The target is the bacterial spore germination immunoglobulin-like domain-containing protein from Alphaproteobacteria.

Target sequence: MFAQSDADQPSQAFQEALAAFDQVWAASDLAFTEVTFTDGAATGYGQYTPRENTVFNDQEALTVYAEPVGYAFRQDGSSYSYELTASFKLLNLSGQVLAEQENFATFAGSGRTKKRELSAALTFQFSGLPVGDYKLETRFEDEIGDSQSSFTLPFSVTGTN

Starting minibinder sequence: NAEEEMEERAMARAREAKRRANRRRFDDDDDDVVEYSVEISARQHRRDDDDDDDVELEFSLYMEVRFRNGGTISIYVTMTQSQ

Folding the sequences together gives this model.
């Protein structure tokens, strides 16, 4: 990278590990390395506090942190880009879909490097949802690599005082 | 340039999602849902320090769902990214 600079170059072993990781990532389908409810919305990649329980009152926001991995990059010259779309479903325990919306959000980025530290912060605020048990499902689609992956987070709603 | 094209595609997807939601009909497929009301928006916003031209998209959805039994759910969703 810095062929004409004063900077030291990484070892051959380091460079080979990077190449191997690049190959494994490129061969991977879309997946997630972290998915959790959080205390308050995450503020950055790796910057979140996992919630201790999944029980919410009617007025609490459900904040979710997710780390998608394995998405493909498109190379245009010296630029690498990624592009994912997101959908959600709210379900009761029997699998009935109470609400859903497909492909309304897009997570995208570009730069001179393959940006592999990507996180999504999702906030859901429900009103009128009866006391009970539910599932929140989110599906990501890789618009470049043509794969998709979902996660499901069960949660409960209790009464508000 | 390429970033602008990605943003335009993202905004177009949000508009299409809204059109699909508004065209949804309850013609026998959604036996418990009798009405959707959906508003979807994408908002460009700068990082919170306001001294750069960095632009990041935030996607918001507001939905009201009415069920055959008379129940109603209101849903507000935002989705953002960090990299």
């Amino acid at each position: 990278m810095f062929a004409q600079s004063d900077a030291d170059q990484p070892s051959q072993a380091f460079q080979e590990a990077l190449a191997a990781f690049d190959q494994v990532w490129a061969a991977s389908d879309l997946a997630f390395t972290e998915v959790t409810f959080t205390d308050g919305a995450a503020t950055g990649y790796g910057q979140y506090t996992p919630r201790e329980n999944t029980v919410f009152n009617d007025q609490e926001a459900l904040t979710v942190y997710a780390e998608p991995v394995g998405y493909a990059f498109r190379q245009d010259g010296s630029s690498y880009s990624y592009e994912l779309t997101a959908s959600f479903k709210l379900l009761n325990l029997s699998g009935q879909v109470l609400a859903e919306q497909e492909n309304f959000a897009t997570f995208a980025g570009s730069g001179r490097t393959k940006k592999r530290e990507l996180s999504a912060a999702l906030t859901f605020q429900f009103s009128g949802l009866p006391v009970g048990d539910y599932k929140l499902e989110t599906r990501f689609e890789d618009e470049i690599g043509d794969s998709q992956s979902s996660f499901t987070l069960p949660f409960s709603v209790t009464g508000t005082n | 340039n390429a970033e602008e094209e990605m943003e335009e595609r993202a905004m177009a997807r949000a508009r299409e999602a809204k059109r699909r939601a508004n065209r949804r009909r309850f013609d026998d497929d959604d036996d418990d849902v009798v009405e959707y009301s959906v508003e979807i928006s994408a908002r460009q916003h700068r990082r919170d320090d306001d001294d750069d031209d960095d632009v990041e998209l935030e996607f918001s959805l507001y939905m009201e769902v009415r069920f055959r039994n008379g129940g109603t759910i209101s849903i507000y969703v935002t989705m953002t990214q960090s990299q």

Every structure and binding outcome described here comes from computational prediction rather than measurement.

## Mutant 1: A21I, I75V

Together, A21I and I75V are predicted to be very harmful. In the binder's helix, I21 reaches target Q101, which alanine only grazes. On strand 3, V75 keeps isoleucine's contact with target F126 and adds F88. However, binder A17 loses its backbone hydrogen bond to target Q101 and its contact with F104, so the bulkier I21 may displace the helix.

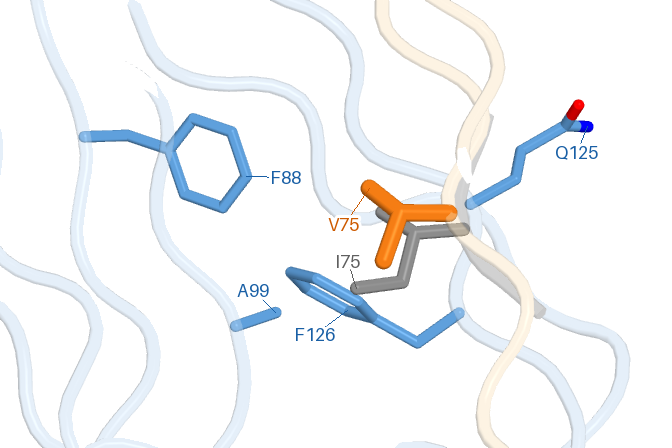
I75V near target F88 and F126, with the old side chain gray, the new one orange and target residues blue. Dashes in these pictures mark polar contacts in a single prediction; the text goes by what most predictions agree on, which may be fewer bonds.

## Mutant 2: Y36W, T80V

With Y36W and T80V, the design ranks far lower. In the parent sequence, Y36 on strand 1 skims target L98 to E100, and T80 on strand 3 pairs its backbone with target A121. The mutant cannot be placed reliably on the target, so its contacts offer no explanation.

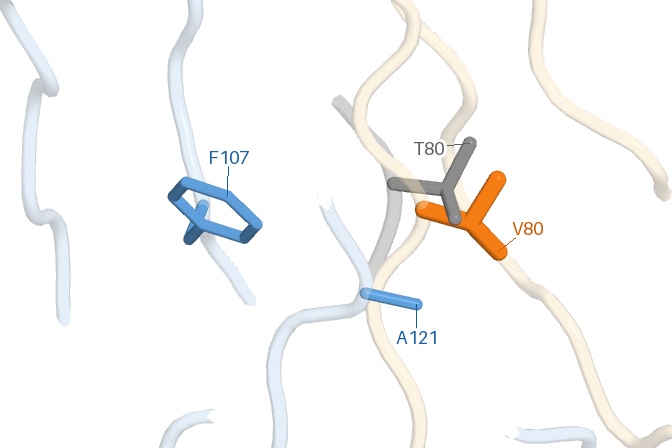
The T80V site with target F107 and A121.

## Mutant 3: A21L, M79K

A21L with M79K is predicted to be harmless but no help, and the parent sequence stays. Helix residue 21 loses its faint contact with target Q101. On strand 3, M79 lies against target F104, A105, F107 and L122, whereas K79 keeps F107 and hydrogen-bonds to the target's T106 backbone. Lysine's long carbon chain and polar tip may compensate for the lost packing.

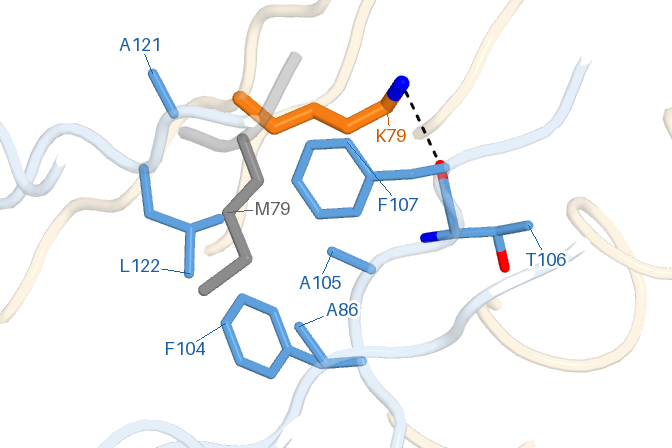
M79K among target F104, T106, F107 and L122.

## Mutant 4: D32Q, M63E

The modelled interaction gets much weaker with D32Q and M63E. The binder's loop loses the hydrogen bond from D32 to target Q96. Position 63 on strand 2 makes only marginal contact either way, but glutamate brings a negative charge near target F88 and E100, probably an uncomfortable setting. Either mutation could be responsible.

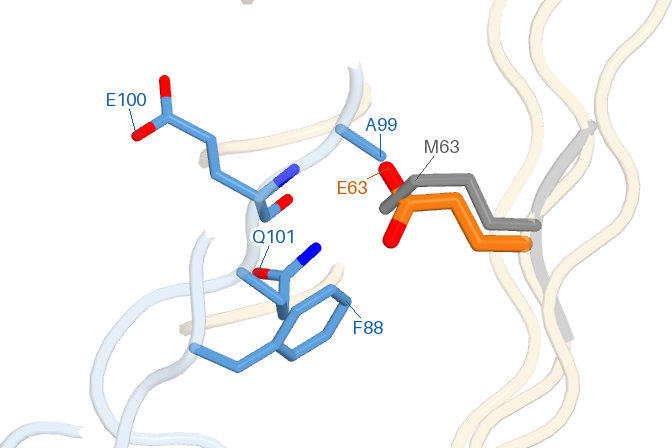
M63E near target F88, E100 and Q101.

## Mutant 5: M63R, V77W

M63R and V77W are predicted to diminish binding sharply, and no dependable complex emerges. In the parent sequence, V77 on strand 3 nestles among target F88, F104 and F124, while M63 lies near target A99 to Q101. Tryptophan may overfill this aromatic patch, and arginine's charge may be poorly accommodated beside it.

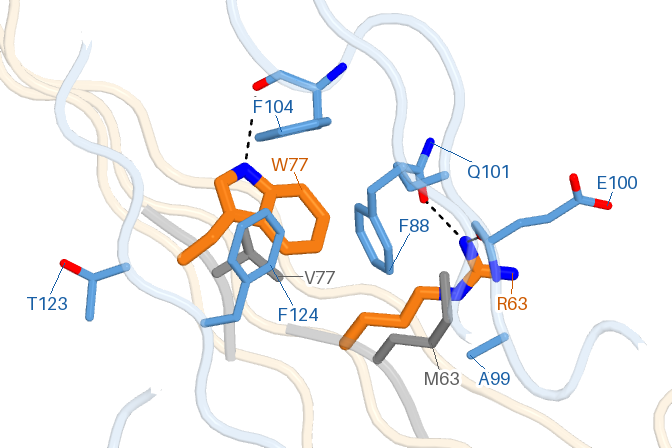
The V77W and M63R sites with target F88, Q101, F104 and F124.

## Mutant 6: T80E, S82Q

The mutant carrying T80E and S82Q is predicted to bind more tightly and becomes the parent sequence. Both strand 3 positions keep their backbone pairing, with target A121 and S119 respectively. Binder Q82 still touches target G44 and adds hydrogen bonding to S119. This may secure the strand's end, although the two mutations' effects cannot be separated.

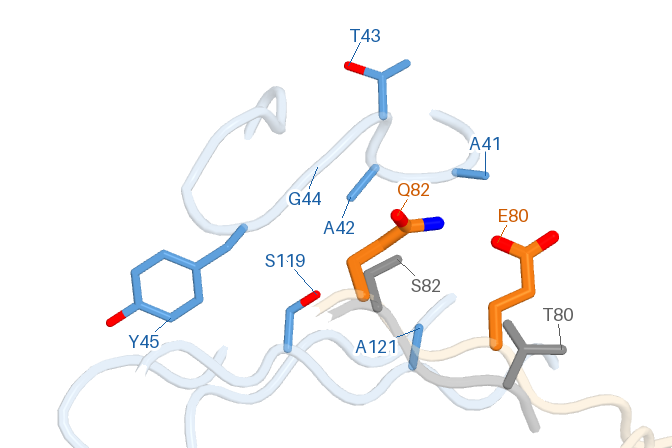
S82Q and T80E alongside target G44, S119 and A121.

## Mutant 7: L61A, F67W, Q81Y

Combining L61A, F67W and Q81Y is predicted to be very harmful, and leaves the binder's placement uncertain. On the parent's strand 2, L61 meets target F88, Q101 and F104, and F67 covers target L98. On strand 3, Q81 hydrogen-bonds to target Y82 and the A108 backbone. Alanine probably leaves a gap, and the larger aromatics may not fit.

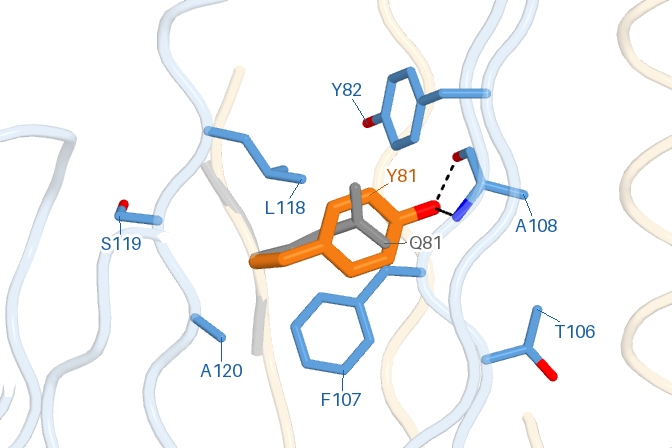
The Q81Y site with target Y82, F107 and A108.

## Mutant 8: A2V, T78I

A2V plus T78I ranks far lower. Helix residue 2 still touches target D76, and strand residue 78 still pairs with target T123, so the direct contacts do not explain the drop. Farther away, packing is lost between binder Y76 and target Q125, and between binder V77 and target L122.

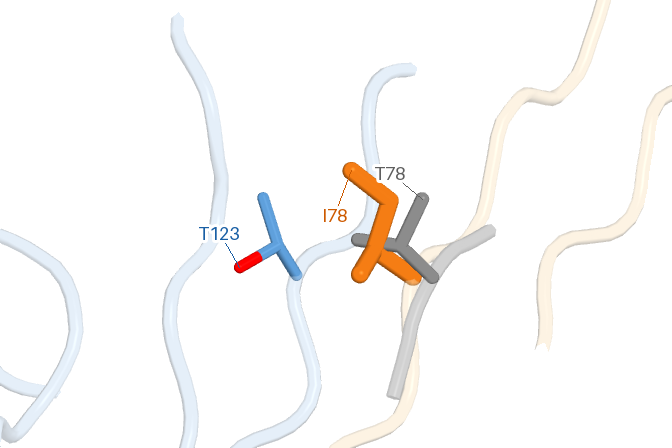
T78I opposite target T123.

## Mutant 9: R9V, T72Q

With R9V and T72Q, the binder is predicted to bind far more weakly, and its position is unresolved. In the parent's helix, R9 forms a salt bridge with target E83 despite lying near the positive R74, while T72 on strand 3 only brushes target S127 and G128. Losing the salt bridge may cost more than relieving the repulsion gains.

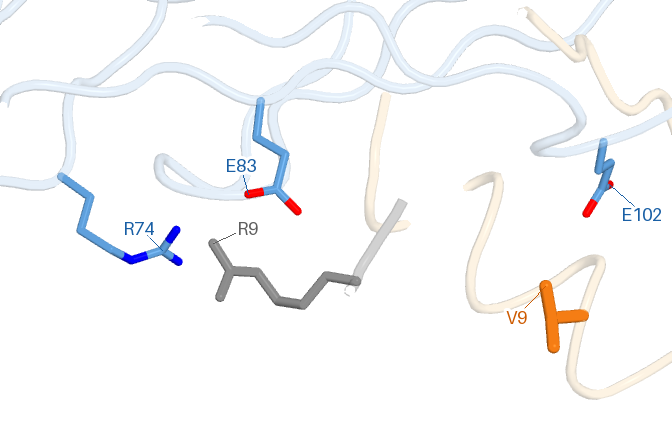
R9V, overlaid on the parent's pose, near target R74 and E83.

## Mutant 10: F59Q, F67V, E80V

F59Q, F67V and E80V make the modelled interaction much weaker. On strand 2, Q59 keeps phenylalanine's contacts with target A105 and T106 and adds a hydrogen bond, but V67 no longer reaches target L98. Binder V80 retains its backbone pairing. Removing the aromatic rings may weaken both the interface and the binder's own core.

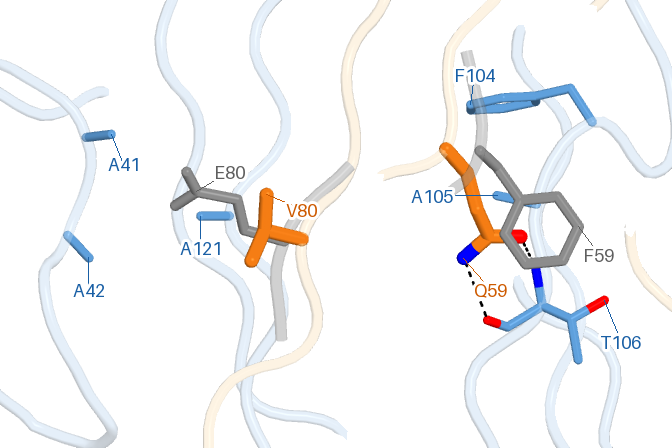
E80V and F59Q with target A105, T106 and A121.

## Mutant 11: T78I, Q83N

T78I with Q83N is predicted to diminish binding greatly. At the binder's terminus, N83 hydrogen-bonds to target K115 but loses glutamine's hold on Y82. Binder I78 stays paired with target T123, yet its neighbors Y76 and V77 lose the same packing as in mutant 8. That repetition casts suspicion on T78I.

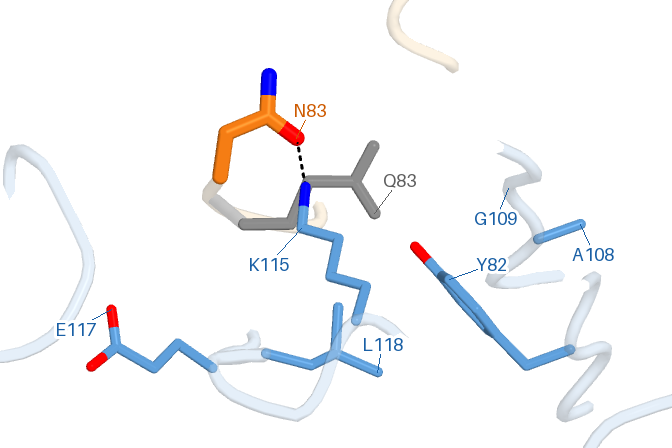
Q83N near target Y82 and K115.

## Mutant 12: M63Q, Q82F

The design with M63Q and Q82F ranks far lower. Binder Q63 replaces methionine's packing against target Q101 with hydrogen bonds to Q101 and the E100 backbone. Binder F82 spreads from target G44 onto A42, T43 and A121. These gains do not explain the result, though binder I75 and V77 lose hydrophobic contacts with target F88 and L122, respectively.

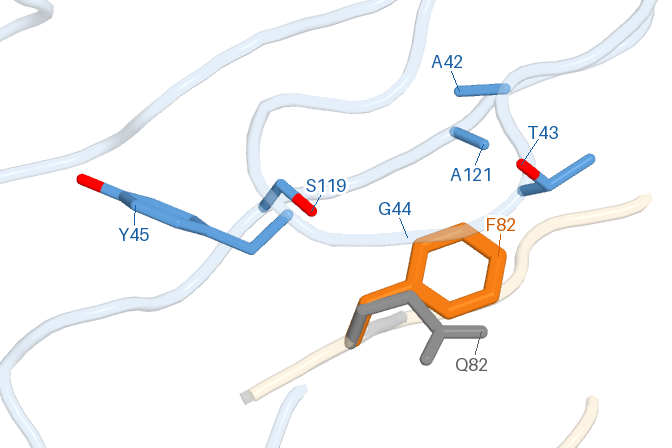
Q82F beside target A42, T43, G44 and A121.

## Mutant 13: M6I, M63Q

M6I together with M63Q is predicted to be harmful. In the helix, M6 rests against target A108 and G109, which I6 hardly reaches. Binder Q63 again hydrogen-bonds to the target's E100 backbone. Every polar replacement of M63 has accompanied a drop, suggesting that a nonpolar side chain suits this position.

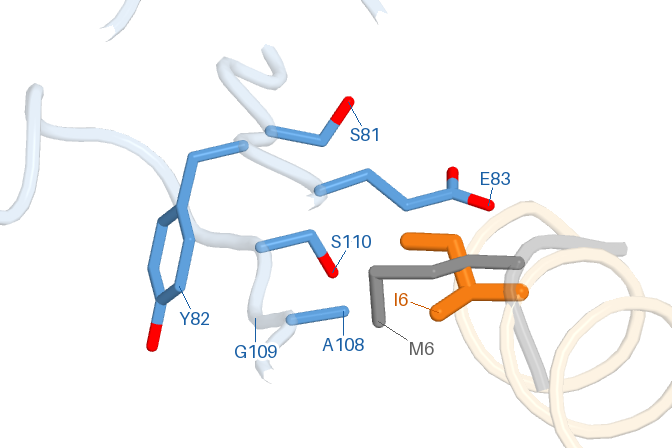
M6I near target E83, A108 and G109.

## Mutant 14: Y36Q, S74T, Q82F

Y36Q, S74T and Q82F are jointly predicted to boost binding, and all enter the parent sequence. Binder residue 36 has no lasting target contact before or after, and T74 keeps serine's backbone pairing with target S127. Binder F82 extends glutamine's contact with target G44 to A42 and T43. Covering this loop plausibly helps, but mutant 12 shows that it guarantees no gain.

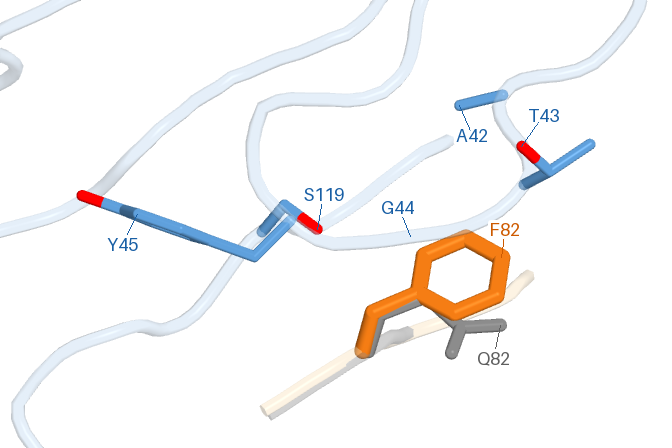
Q82F with target A42, T43, G44 and S119.

## Mutant 15: M79Q, Q83N

The modelled interaction is essentially unchanged by M79Q and Q83N, so the parent sequence stays. Binder Q79 keeps the contact with target F107 and, like lysine earlier, hydrogen-bonds to the T106 backbone. Binder N83 preserves glutamine's contacts with target Y82 and K115 and adds L118. Both replacements apparently fill the old roles.

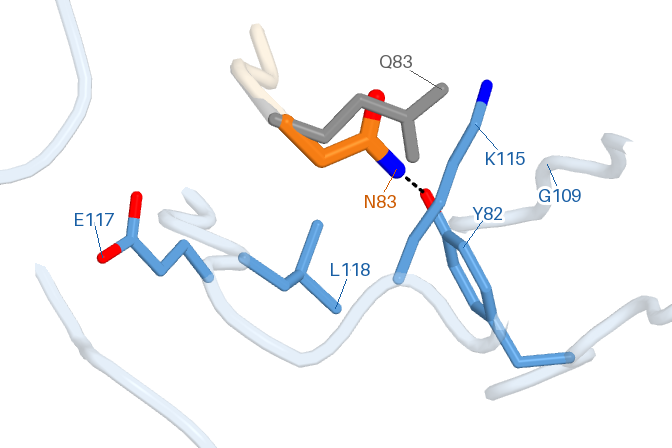
Q83N among target Y82, K115 and L118.

## Mutant 16: T74N, E80W

T74N and E80W are predicted to be very harmful. Their backbones still pair with target S127 and A121, so these contacts do not explain the loss. Asparagine favors strands less than threonine does, and tryptophan adds bulk. Either might shift the binder, whose helix loses contacts with target D76 and Q101.

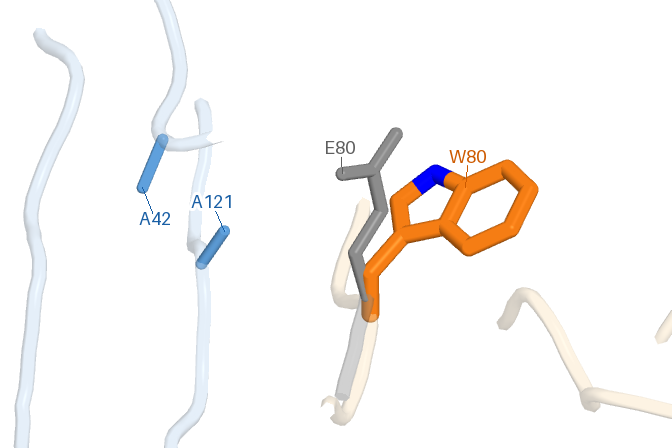
E80W near target A42 and A121.

## Mutant 17: M6I, Q83N

With M6I and Q83N, the design ranks higher, and both mutations are kept. Binder I6 only grazes target E83 and A108, where methionine sits closely, while N83 retains glutamine's contacts with target Y82 and K115. Elsewhere, binder I73 gains target G128, and binder Q81 gains target L118. The cause is unclear, and both mutations also occur in lower-ranking mutants, so context appears to matter.

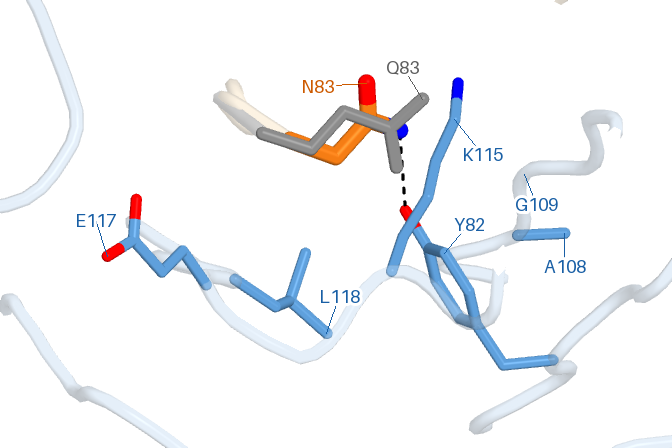
Q83N beside target Y82, K115 and L118.

Mutant 17 is the best design overall, ranking far higher than the start, with a confidently predicted interface. It carries M6I, Y36Q, S74T, T80E, S82F and Q83N.

Final sequence: NAEEEIEERAMARAREAKRRANRRRFDDDDDDVVEQSVEISARQHRRDDDDDDDVELEFSLYMEVRFRNGGTITIYVTMEQFN

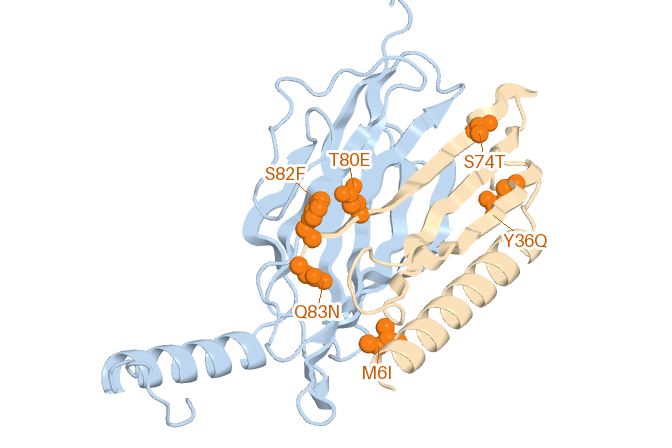
The final complex, with the target pale blue, the binder pale orange and side chains that differ from the start as orange spheres.

For this target, the predictions favor an extended sheet, with binder positions 74, 76, 78, 80 and 82 pairing with target S127, Q125, T123, A121 and S119. Beside it, they favor nonpolar side chains: binder L61, I75 and V77 cover target F88, F104, F124 and F126, and binder F67 covers target L98. Polar anchors surround this patch, with binder R9 and R13 bridging to target E83, binder D32 bonding to target Q96, and amides at binder positions 81 and 83 bonding to target Y82.

Because mutations always come in groups here, individual preferences remain inferences. On the binder, the predictions favor threonine at 74 and 78, glutamate at 80 and, in a suitable background, phenylalanine at 82, while position 79 tolerates long polar side chains. They argue against polar residues at 63, hydrophobic residues at 80, isoleucine at 78, removing R9, and large size changes at 61, 67 or 77.